# Editing a minibinder against an ACT domain-containing protein

The target is an ACT domain-containing protein from Candidatus Woesearchaeota archaeon.

Target sequence: MTSTKQLEMFVRLVMPDNIALTAKHTLLKMGFKLADLRREDYFRFEADAKNTEELKNLLAKTDVLANANKHKVSFDLERDGTKILVTEIDNTSQGLLHTLRERLGFAQIHAASNGTLWTFIGCTEEDAVKMTKELLINEHYQEFKVLQ

Starting binder sequence: SREEEFERLEEEFEEALEELEELLKQMRDGKGKDPEERRRIKRRIQFYIMLASEFEQRLQELEAEQ

Predicted starting complex, target first:
């Protein structure tokens, strides 16, 4: 019986991220203290795989998820700063799963979801939560959690 | 022309930053006391962060083509 494995995938720009930079400057102008703010696309997959390394390599080369010329891909959560994951309420990632399975041939993937991962450097977790509520989330459509 | 598009994008980028700064002033000047107005201002700030970032990205792409 093949066991189901869970994978997290993190995609960020190799070049400076203008959205993160502008958001950081806006938070500073609002009076918050923050040394750095990073933004990544976040994906989580459930896959039927004996060895996930081949799947990771295939996912990293998948244009729907990442552009090899513009993005750096990781499958390990970095441990610096406070990590806040923003996702849509009522998860709407079924189009992503359908694309991966039906168009791209990832038959081993049984679930997929996505969000935005914000990394806050040089502040407390309490302040990171306040900054998220003040600027980085639309509470009518999105929810967030501190990712451990 | 490429030069004309670059100048247009620079102007749009500056206008987006001016709007963002004005919205930040509104937030500080007490219009943020009303919860409805605060939420409206926050959504507009979010919009202009995205817009300014998009214009800046297009400017960077045009520079890279040189």
């Amino acid at each position: 019986m093949t066991s189901t494995k869970q994978l997290e995938m993190f995609v960020r720009l190799v070049m400076p991220d203008n959205i993160a930079l502008t958001a950081k400057h806006t938070l500073l102008k609002m009076g918050f203290k923050l040394a750095d703010l990073r933004r990544e696309d976040y994906f989580r997959f459930e896959a039927d795989a004996k060895n996930t390394e081949e799947l990771k390599n295939l996912l990293a080369k998948t244009d729907v998820l990442a552009n090899a010329n513009k993005h750096k891909v990781s499958f390990d959560l970095e441990r610096d700063g406070t990590k806040i994951l923003v996702t849509e309420i009522d998860n709407t990632s079924q189009g992503l799963l359908h694309t991966l399975r039906e168009r791209l041939g990832f038959a081993q993937i049984h679930a997929a979801s996505n969000g935005t991962l914000w990394t806050f450097i040089g502040c407390t977790e309490e302040d990171a939560v306040k900054m998220t509520k003040e600027l980085l989330i639309n509470e009518h459509y999105q929810e967030f959690k501190v990712l451990q | 022309s490429r030069e004309e598009e670059f100048e247009r994008l620079e102007e749009e980028f500056e206008e987006a930053l001016e709007e963002l700064e004005e919205l930040l002033k509104q937030m500080r000047d007490g219009k943020g006391k009303d919860p409805e107005e605060r939420r409206r201002i926050k959504r507009r700030i979010q919009f202009y962060i995205m817009l300014a970032s998009e214009f800046e990205q297009r400017l960077q792409e045009l520079e890279a083509e040189q």

All structures here are predicted, and every verdict on binding is computed from them rather than measured.

## Leu24Val

The first candidate shortens Leu24, which sits in binder helix 1 and rests against target Thr26, Lys29 and Met30. Next to the starting design, the variant is predicted to bind far better.

Val24 keeps target Lys29 and Met30 but releases Thr26. Binder Arg28 gains a hydrogen bond to the target Lys29 backbone, while binder Ile45 and Ile49 reach target Met30 and Ala23, respectively. The smaller side chain probably lets both helices settle closer. This candidate becomes the parent, the best design so far, on which further edits are made.

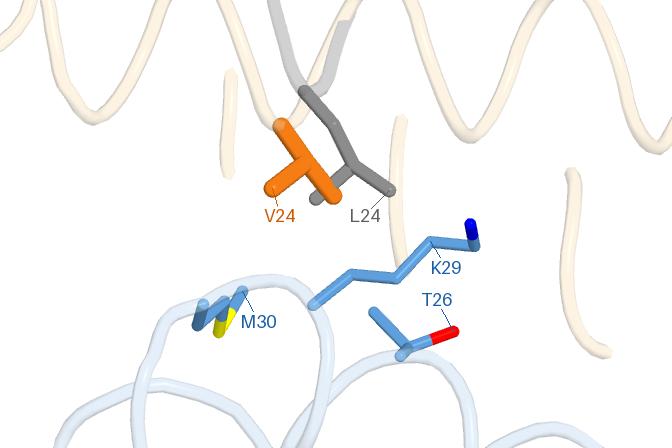
Leu24Val beside target Thr26, Lys29 and Met30, with the old side chain gray, the new one orange and target residues blue. The close-ups each come from a single predicted structure, whose polar contacts are dashed; the discussion ignores those that don't recur across predictions.

## Leu20Lys/Ser53Thr

Binder Leu20, in helix 1, grazes target Thr22 and Thr26. Ser53, in binder helix 2, lies against target Asn18 and Ile19 and hydrogen-bonds to their backbone. Set against the parent, the variant shows far inferior predicted binding.

The binder docks differently, and neither new residue makes a lasting contact. Burying a charge or crowding in threonine's extra methyl group could be responsible. The parent stays.

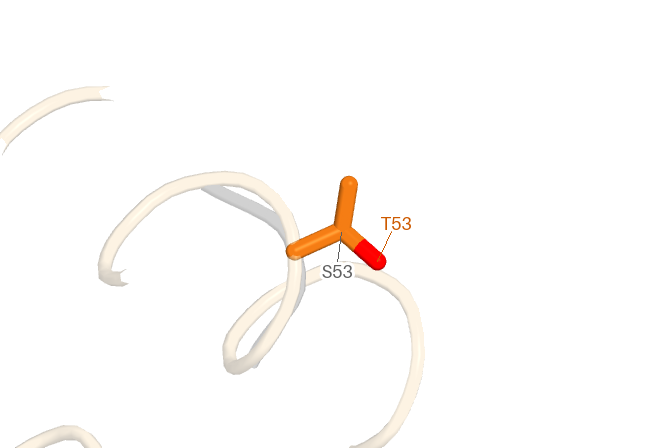
Ser53Thr, with the parent laid onto the candidate's pose.

## Arg28Lys/Ile45Glu

Binder Arg28, in helix 1, bonds to the backbone of target Lys29 and touches Met30. Binder Ile45, in helix 2, meets target Met30 and Leu135. Predicted binding with these edits worsens sharply.

No reliable binding arrangement emerges, and the pair is dropped. A carboxylate between hydrophobic side chains is the likelier problem, although neither edit is tested alone.

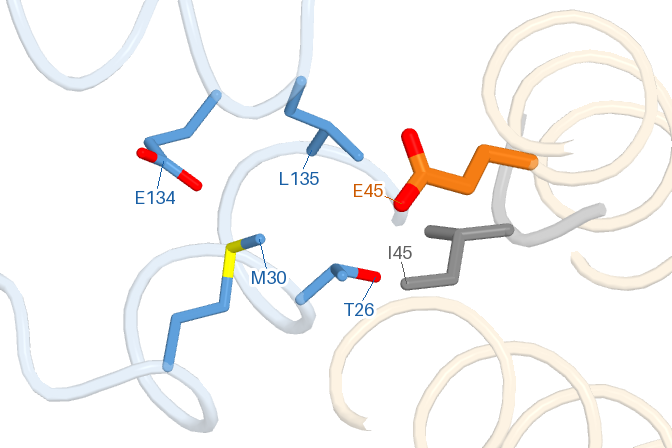
Ile45Glu with target Thr26, Met30, Glu134 and Leu135.

## Arg39Ala/Lys42Tyr

In binder helix 2, Arg39 brushes target His140. Binder Lys42 hydrogen-bonds to the backbone of target Lys133 and Ile137, lies along Glu134 and forms a salt bridge with Glu139. After these edits, the binder is expected to hold on far more loosely than the parent.

The candidate cannot be placed with confidence and is discarded. Tyrosine probably cannot replace an ammonium group among the backbone carbonyls at the end of a target helix.

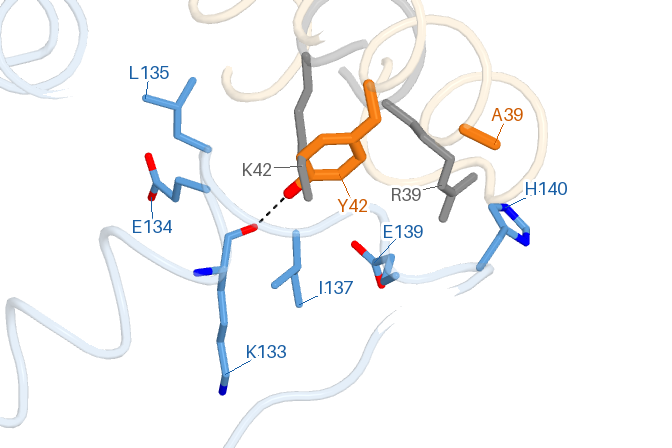
Lys42Tyr and Arg39Ala with target Lys133, Glu134, Leu135, Ile137, Glu139 and His140.

## Ile49Leu

Ile49, in binder helix 2, nestles among target Thr22, Ala23, Thr26 and Leu135. Introducing its isomer leucine greatly decreases predicted affinity.

The modelled complex is too uncertain to assign contacts. Because leucine is equally large but branches farther from the backbone, this site appears to select for shape. Ile49 stays.

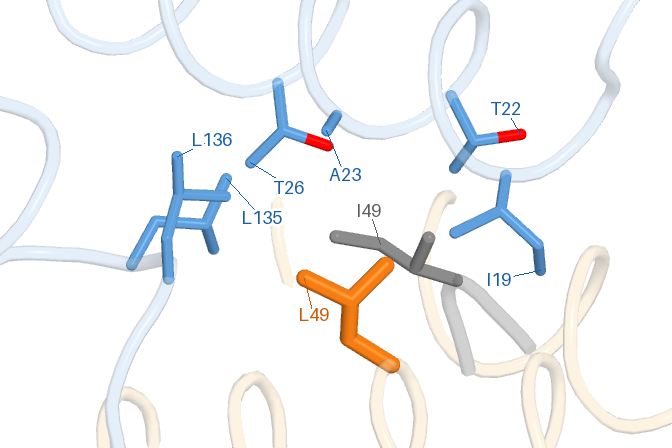
Ile49Leu among target Ile19, Thr22, Ala23, Thr26, Leu135 and Leu136.

## Leu20Asn/Arg28Lys/Lys42Arg

This candidate puts an amide at binder position 20, near target Thr22 and Thr26. It also exchanges basic residues at binder position 28, facing target Lys29 and Met30, and position 42, bonded to target Lys133, Ile137 and Glu139. The variant loses much of its predicted affinity.

Asn20 skims target Thr26, and Lys28 keeps only target Met30. Arg42 retains the salt bridge but shifts a backbone bond from target Ile137 to Glu134. Lost hydrophobic cover or altered hydrogen bonding may outweigh gains such as a salt bridge from binder Arg39 to target Glu139. The parent stands.

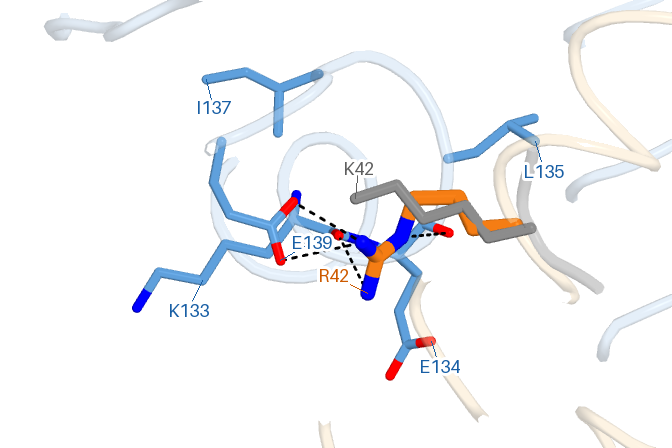
Lys42Arg with target Lys133, Glu134, Leu135, Ile137 and Glu139.

## Leu20Phe/Lys42Glu/Ser53Thr

Here the binder grows bulkier at Leu20, near target Thr22 and Thr26, and at Ser53, against target Asn18 and Ile19. Its Lys42, paired with target Glu139, reverses charge. Compared with the parent, the variant is predicted to bind far worse.

The binder shifts position, leaving none of the new residues steadily engaged. Repulsion from target Glu134 and Glu139 is plausible, as is crowding. None of the edits is kept.

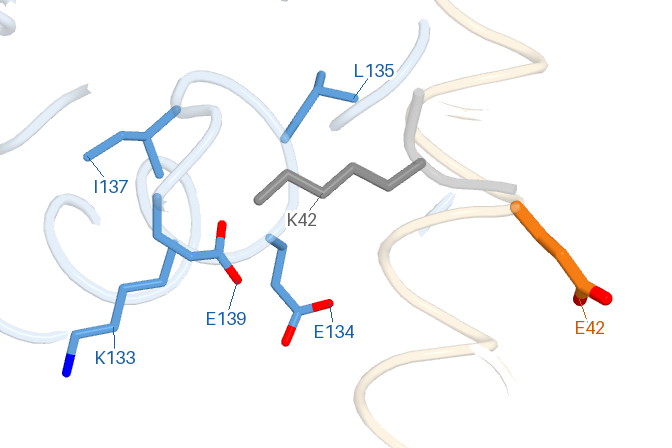
Lys42Glu with target Lys133, Glu134, Leu135, Ile137 and Glu139.

## Leu17Met/Glu37Ala/Met50Leu

Binder Leu17 in helix 1 and Glu37 in helix 2 have no stable target partner, whereas binder Met50 touches target Ile19. Set against the parent, the variant has superior computed binding and replaces it.

Leu50 still covers target Ile19, Met17 just reaches target Thr22 and His25, and Ala37 remains free. Binder Glu21 and Ser53 gain hydrogen bonds to target His25 and Thr22, respectively, while binder Ile45 and Ile49 lose some packing. A subtle reseating may explain the gain, but no single edit can be credited.

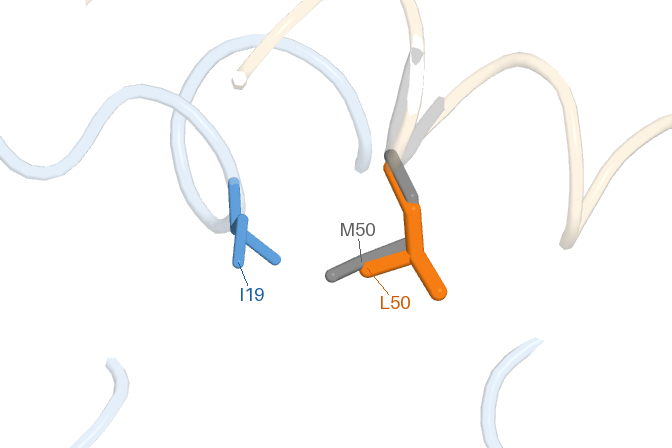
Met50Leu beside target Ile19.

## Glu21Asp/Ser53Ala

Glu21, in binder helix 1, hydrogen-bonds to target His25, and binder Ser53 bonds to target Thr22 and the backbone of Asn18 and Ile19. Predicted binding with the smaller pair improves, and both edits carry forward.

Asp21 keeps the bond to target His25. Ala53 gives up serine's hydrogen bonds yet still sits against target Asn18 and Ile19. A close fit thus seems more important there than a hydroxyl, though either edit could supply the gain.

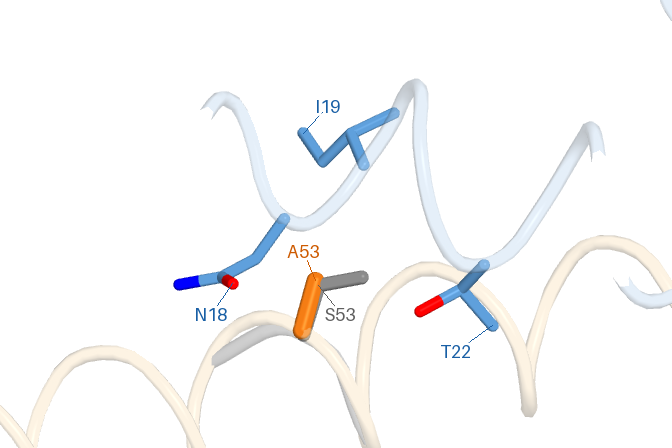
Ser53Ala with target Asn18, Ile19 and Thr22.

## Leu20Ala

Binder Leu20 now makes glancing contact with target Thr22, His25 and Thr26. After it is trimmed to alanine, the binder is expected to hold on more loosely than the parent.

Ala20 falls short of the target. Binder Asp21 picks up target Lys29, but binder Lys42 loses target Leu135. Leucine may fill space that steadies the wider interface, and it is retained.

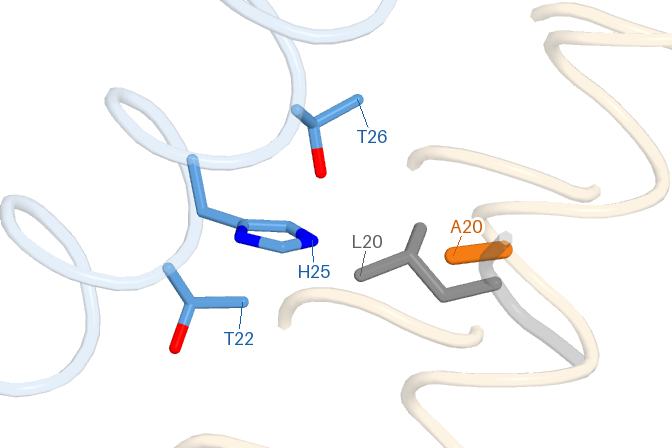
Leu20Ala with target Thr22, His25 and Thr26.

## Arg28Lys/Arg39Asp/Arg40Glu

Of these binder arginines, Arg28 engages target Lys29 and Met30, Arg39 skims target Glu139, and Arg40 has no regular partner. Introducing the edits leaves predicted affinity about unchanged, so the parent stays.

Lys28 preserves the backbone bond to target Lys29, Asp39 brushes target His140, and Glu40 stays clear. Binder Lys42 and Arg43 lose their salt bridges to target Glu139, suggesting that these pairings add little.

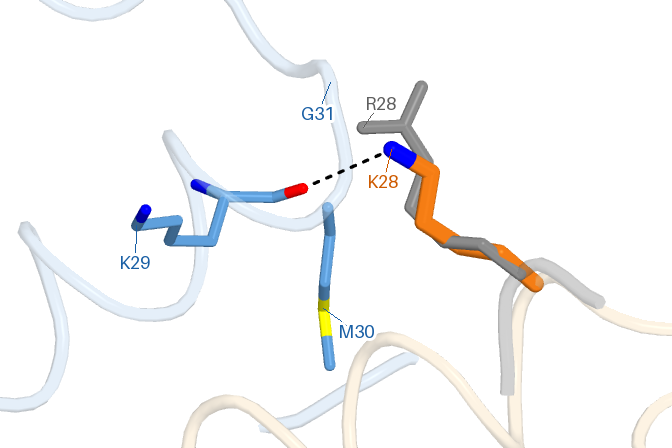
Arg28Lys with target Lys29, Met30 and Gly31.

## Arg2Pro/Arg58Gln

Binder Arg2, at the start of helix 1, and Arg58, late in helix 2, make no sustained target contact. The variant roughly keeps its predicted affinity.

Neither replacement engages the target, and proline is probably tolerated because a helix's first turn does not need its backbone amide hydrogens. The edits are not adopted.

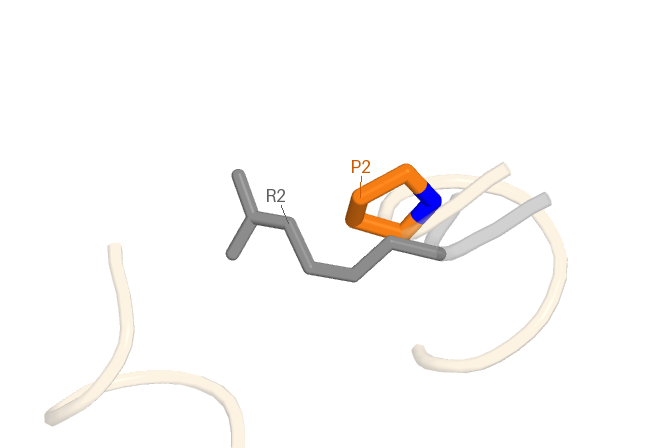
Close-up of Arg2Pro.

## Ile45Met

In this parent, Ile45 only lightly touches target Thr26, Met30 and Leu135. Next to the parent, the methionine variant is predicted to bind about equally well.

Met45 settles against target Met30 and Leu135. This site seems to accept different hydrophobic shapes without rewarding the extra contact, and Ile45 remains.

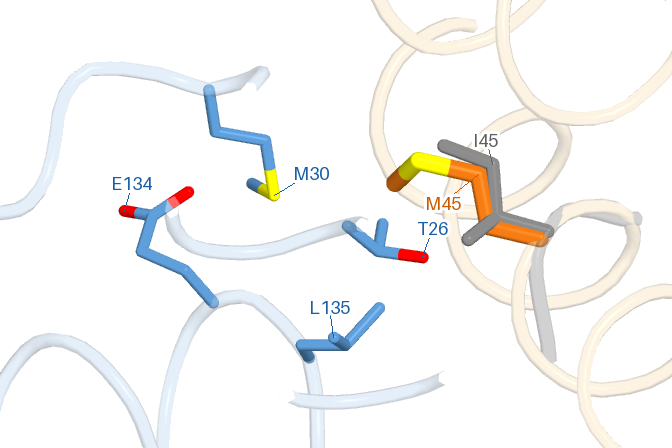
Ile45Met with target Thr26, Met30, Glu134 and Leu135.

## Met27Phe/Glu56Leu/Gln57Asn

Met27, in binder helix 1, grazes target Met30 and Glu134. In binder helix 2, Glu56 rests on target Asn18, which binder Gln57 just reaches. Set against the parent, the variant is superior in predicted binding and becomes the new parent.

Phe27 lies firmly against target Met30 and Glu134. Leu56 maintains contact with target Asn18, and Asn57 hydrogen-bonds to it. The broad ring and the shorter amide may both help, but their effects are not separated.

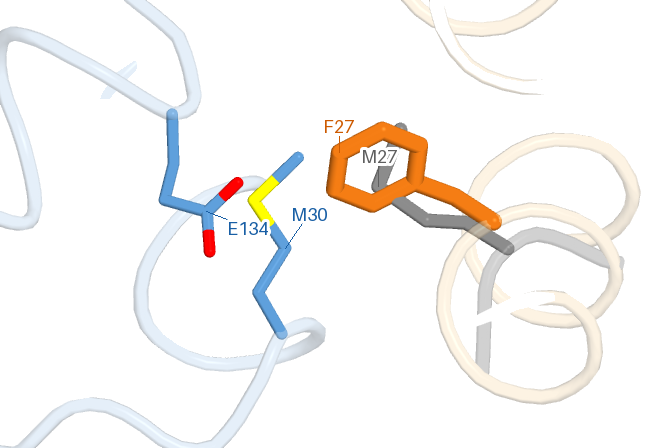
Met27Phe beside target Met30 and Glu134.

## Arg38Lys

Arg38, in binder helix 2, forms a salt bridge with target Glu134. Predicted binding with lysine holds at about the same level.

Lys38 makes no persistent contact, so the bridge appears dispensable, perhaps because water competes for these charges. The parent keeps Arg38.

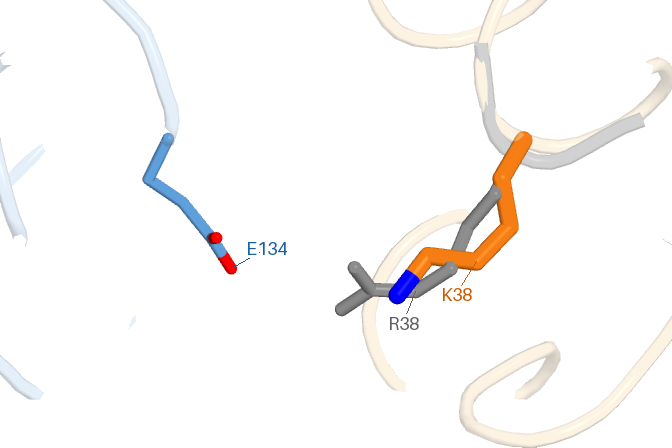
Arg38Lys with target Glu134.

## Leu20Lys/Val24Tyr/Lys42Glu

Binder Leu20 borders target Thr22, His25 and Thr26, and binder Val24 fits against target Lys29 and Met30. Binder Lys42 engages the target's helix end and loop between Lys133 and Glu139. After these edits, the binder is expected to hold on far more loosely than the parent.

It adopts another orientation, with no stable contacts from the new residues. Excess bulk at position 24 and misplaced charges could all contribute. The candidate is discarded.

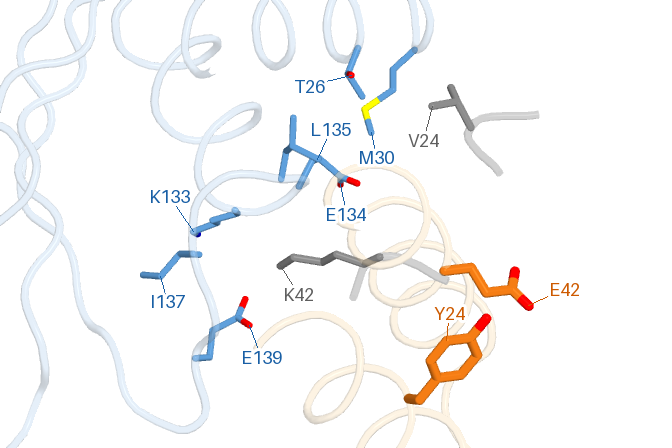
Lys42Glu and Val24Tyr with target Thr26, Met30, Lys133, Glu134, Leu135, Ile137 and Glu139.

## Lys42Arg/Ala52Ser/Leu56Ala

Along binder helix 2, Lys42 bonds to target Lys133, Ile137 and Glu139, while Ala52 skims target Thr22 and Leu56 meets target Asn18. Introducing these edits leaves computed affinity essentially unchanged, and the parent stays.

Arg42 redirects its backbone bond and salt bridge to target Glu134, while Ser52 and Ala56 keep their predecessors' contacts. Arginine therefore seems workable here. This points toward Leu20Asn in the earlier Leu20Asn/Arg28Lys/Lys42Arg loss, although the parents differ.

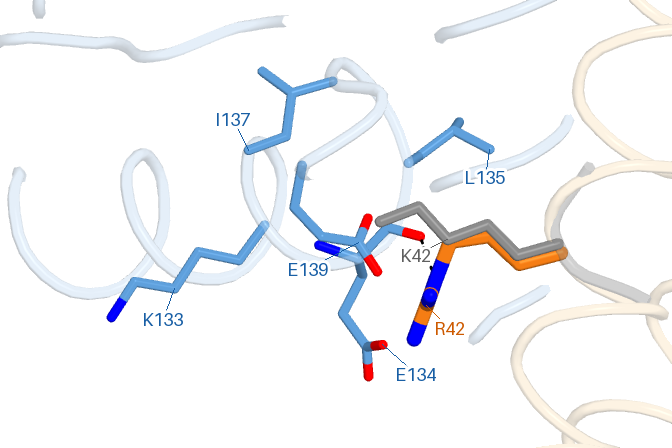
Lys42Arg among target Lys133, Glu134, Leu135, Ile137 and Glu139.

## Arg28Lys/Asn57Asp/Gln60Tyr

Binder Arg28 now bonds to the backbone of target Lys29 and Met30, and binder Asn57 and Gln60 hydrogen-bond to target Asn18. The variant keeps about the same predicted affinity and is not adopted.

Lys28 still bonds to target Lys29 and touches Met30. Asp57 holds target Asn18, whereas Tyr60 disengages, suggesting that the bond from position 60 is expendable.

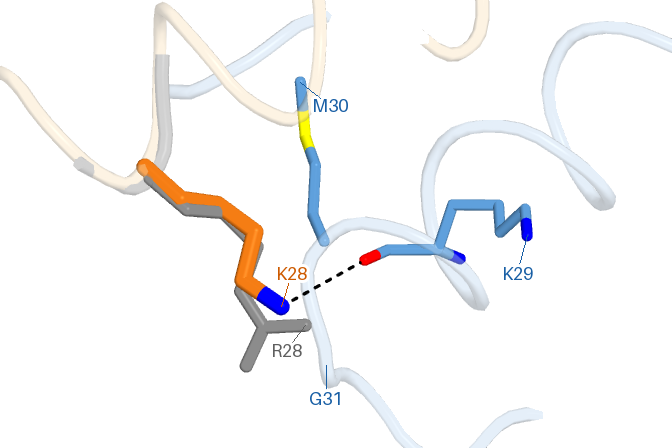
Arg28Lys beside target Lys29, Met30 and Gly31.

## The resulting design

The best design overall carries Leu17Met/Glu21Asp/Leu24Val/Met27Phe/Glu37Ala/Met50Leu/Ser53Ala/Glu56Leu/Gln57Asn and is predicted to bind far better than the start, with a confidently modelled interface.

Final sequence: SREEEFERLEEEFEEAMEELDELVKQFRDGKGKDPEARRRIKRRIQFYILLAAEFLNRLQELEAEQ

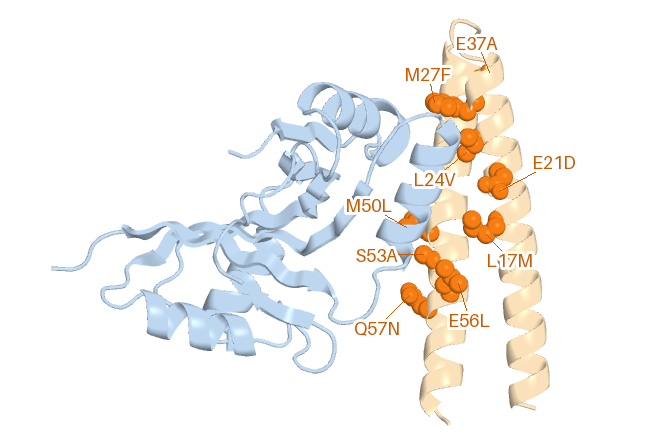
The final complex, with the target pale blue, the binder pale orange and side chains that differ from the start as orange spheres.

## What this target wants from a binder

The predictions favor a closely fitted hydrophobic center. Binder Ile49 sits among target Thr22, Ala23, Thr26 and Leu135, compact Val24 meets target Lys29 and Met30, and Leu20 matters despite its light contacts. Binder Phe27 and isoleucine or methionine at position 45 cover target Met30, while binder Leu50 and small Ala53 cover target Ile19.

Around this center, the favored designs have a positive side chain at position 42 and hydrogen bonds to the target backbone from positions 28, 42 and 46, although Gln46 is never varied. Binder Asp21 and Asn57 supply polar partners for target His25 and Asn18. Individual salt bridges to target Glu134 or Glu139 appear less important.

The predictions argue against leucine at binder positions 24 and 49 and against alanine at 20. On the evidence of combined edits only, they also discourage the other replacements tried at 20, tyrosine at 24, glutamate or tyrosine at 42, glutamate at 45 and threonine at 53.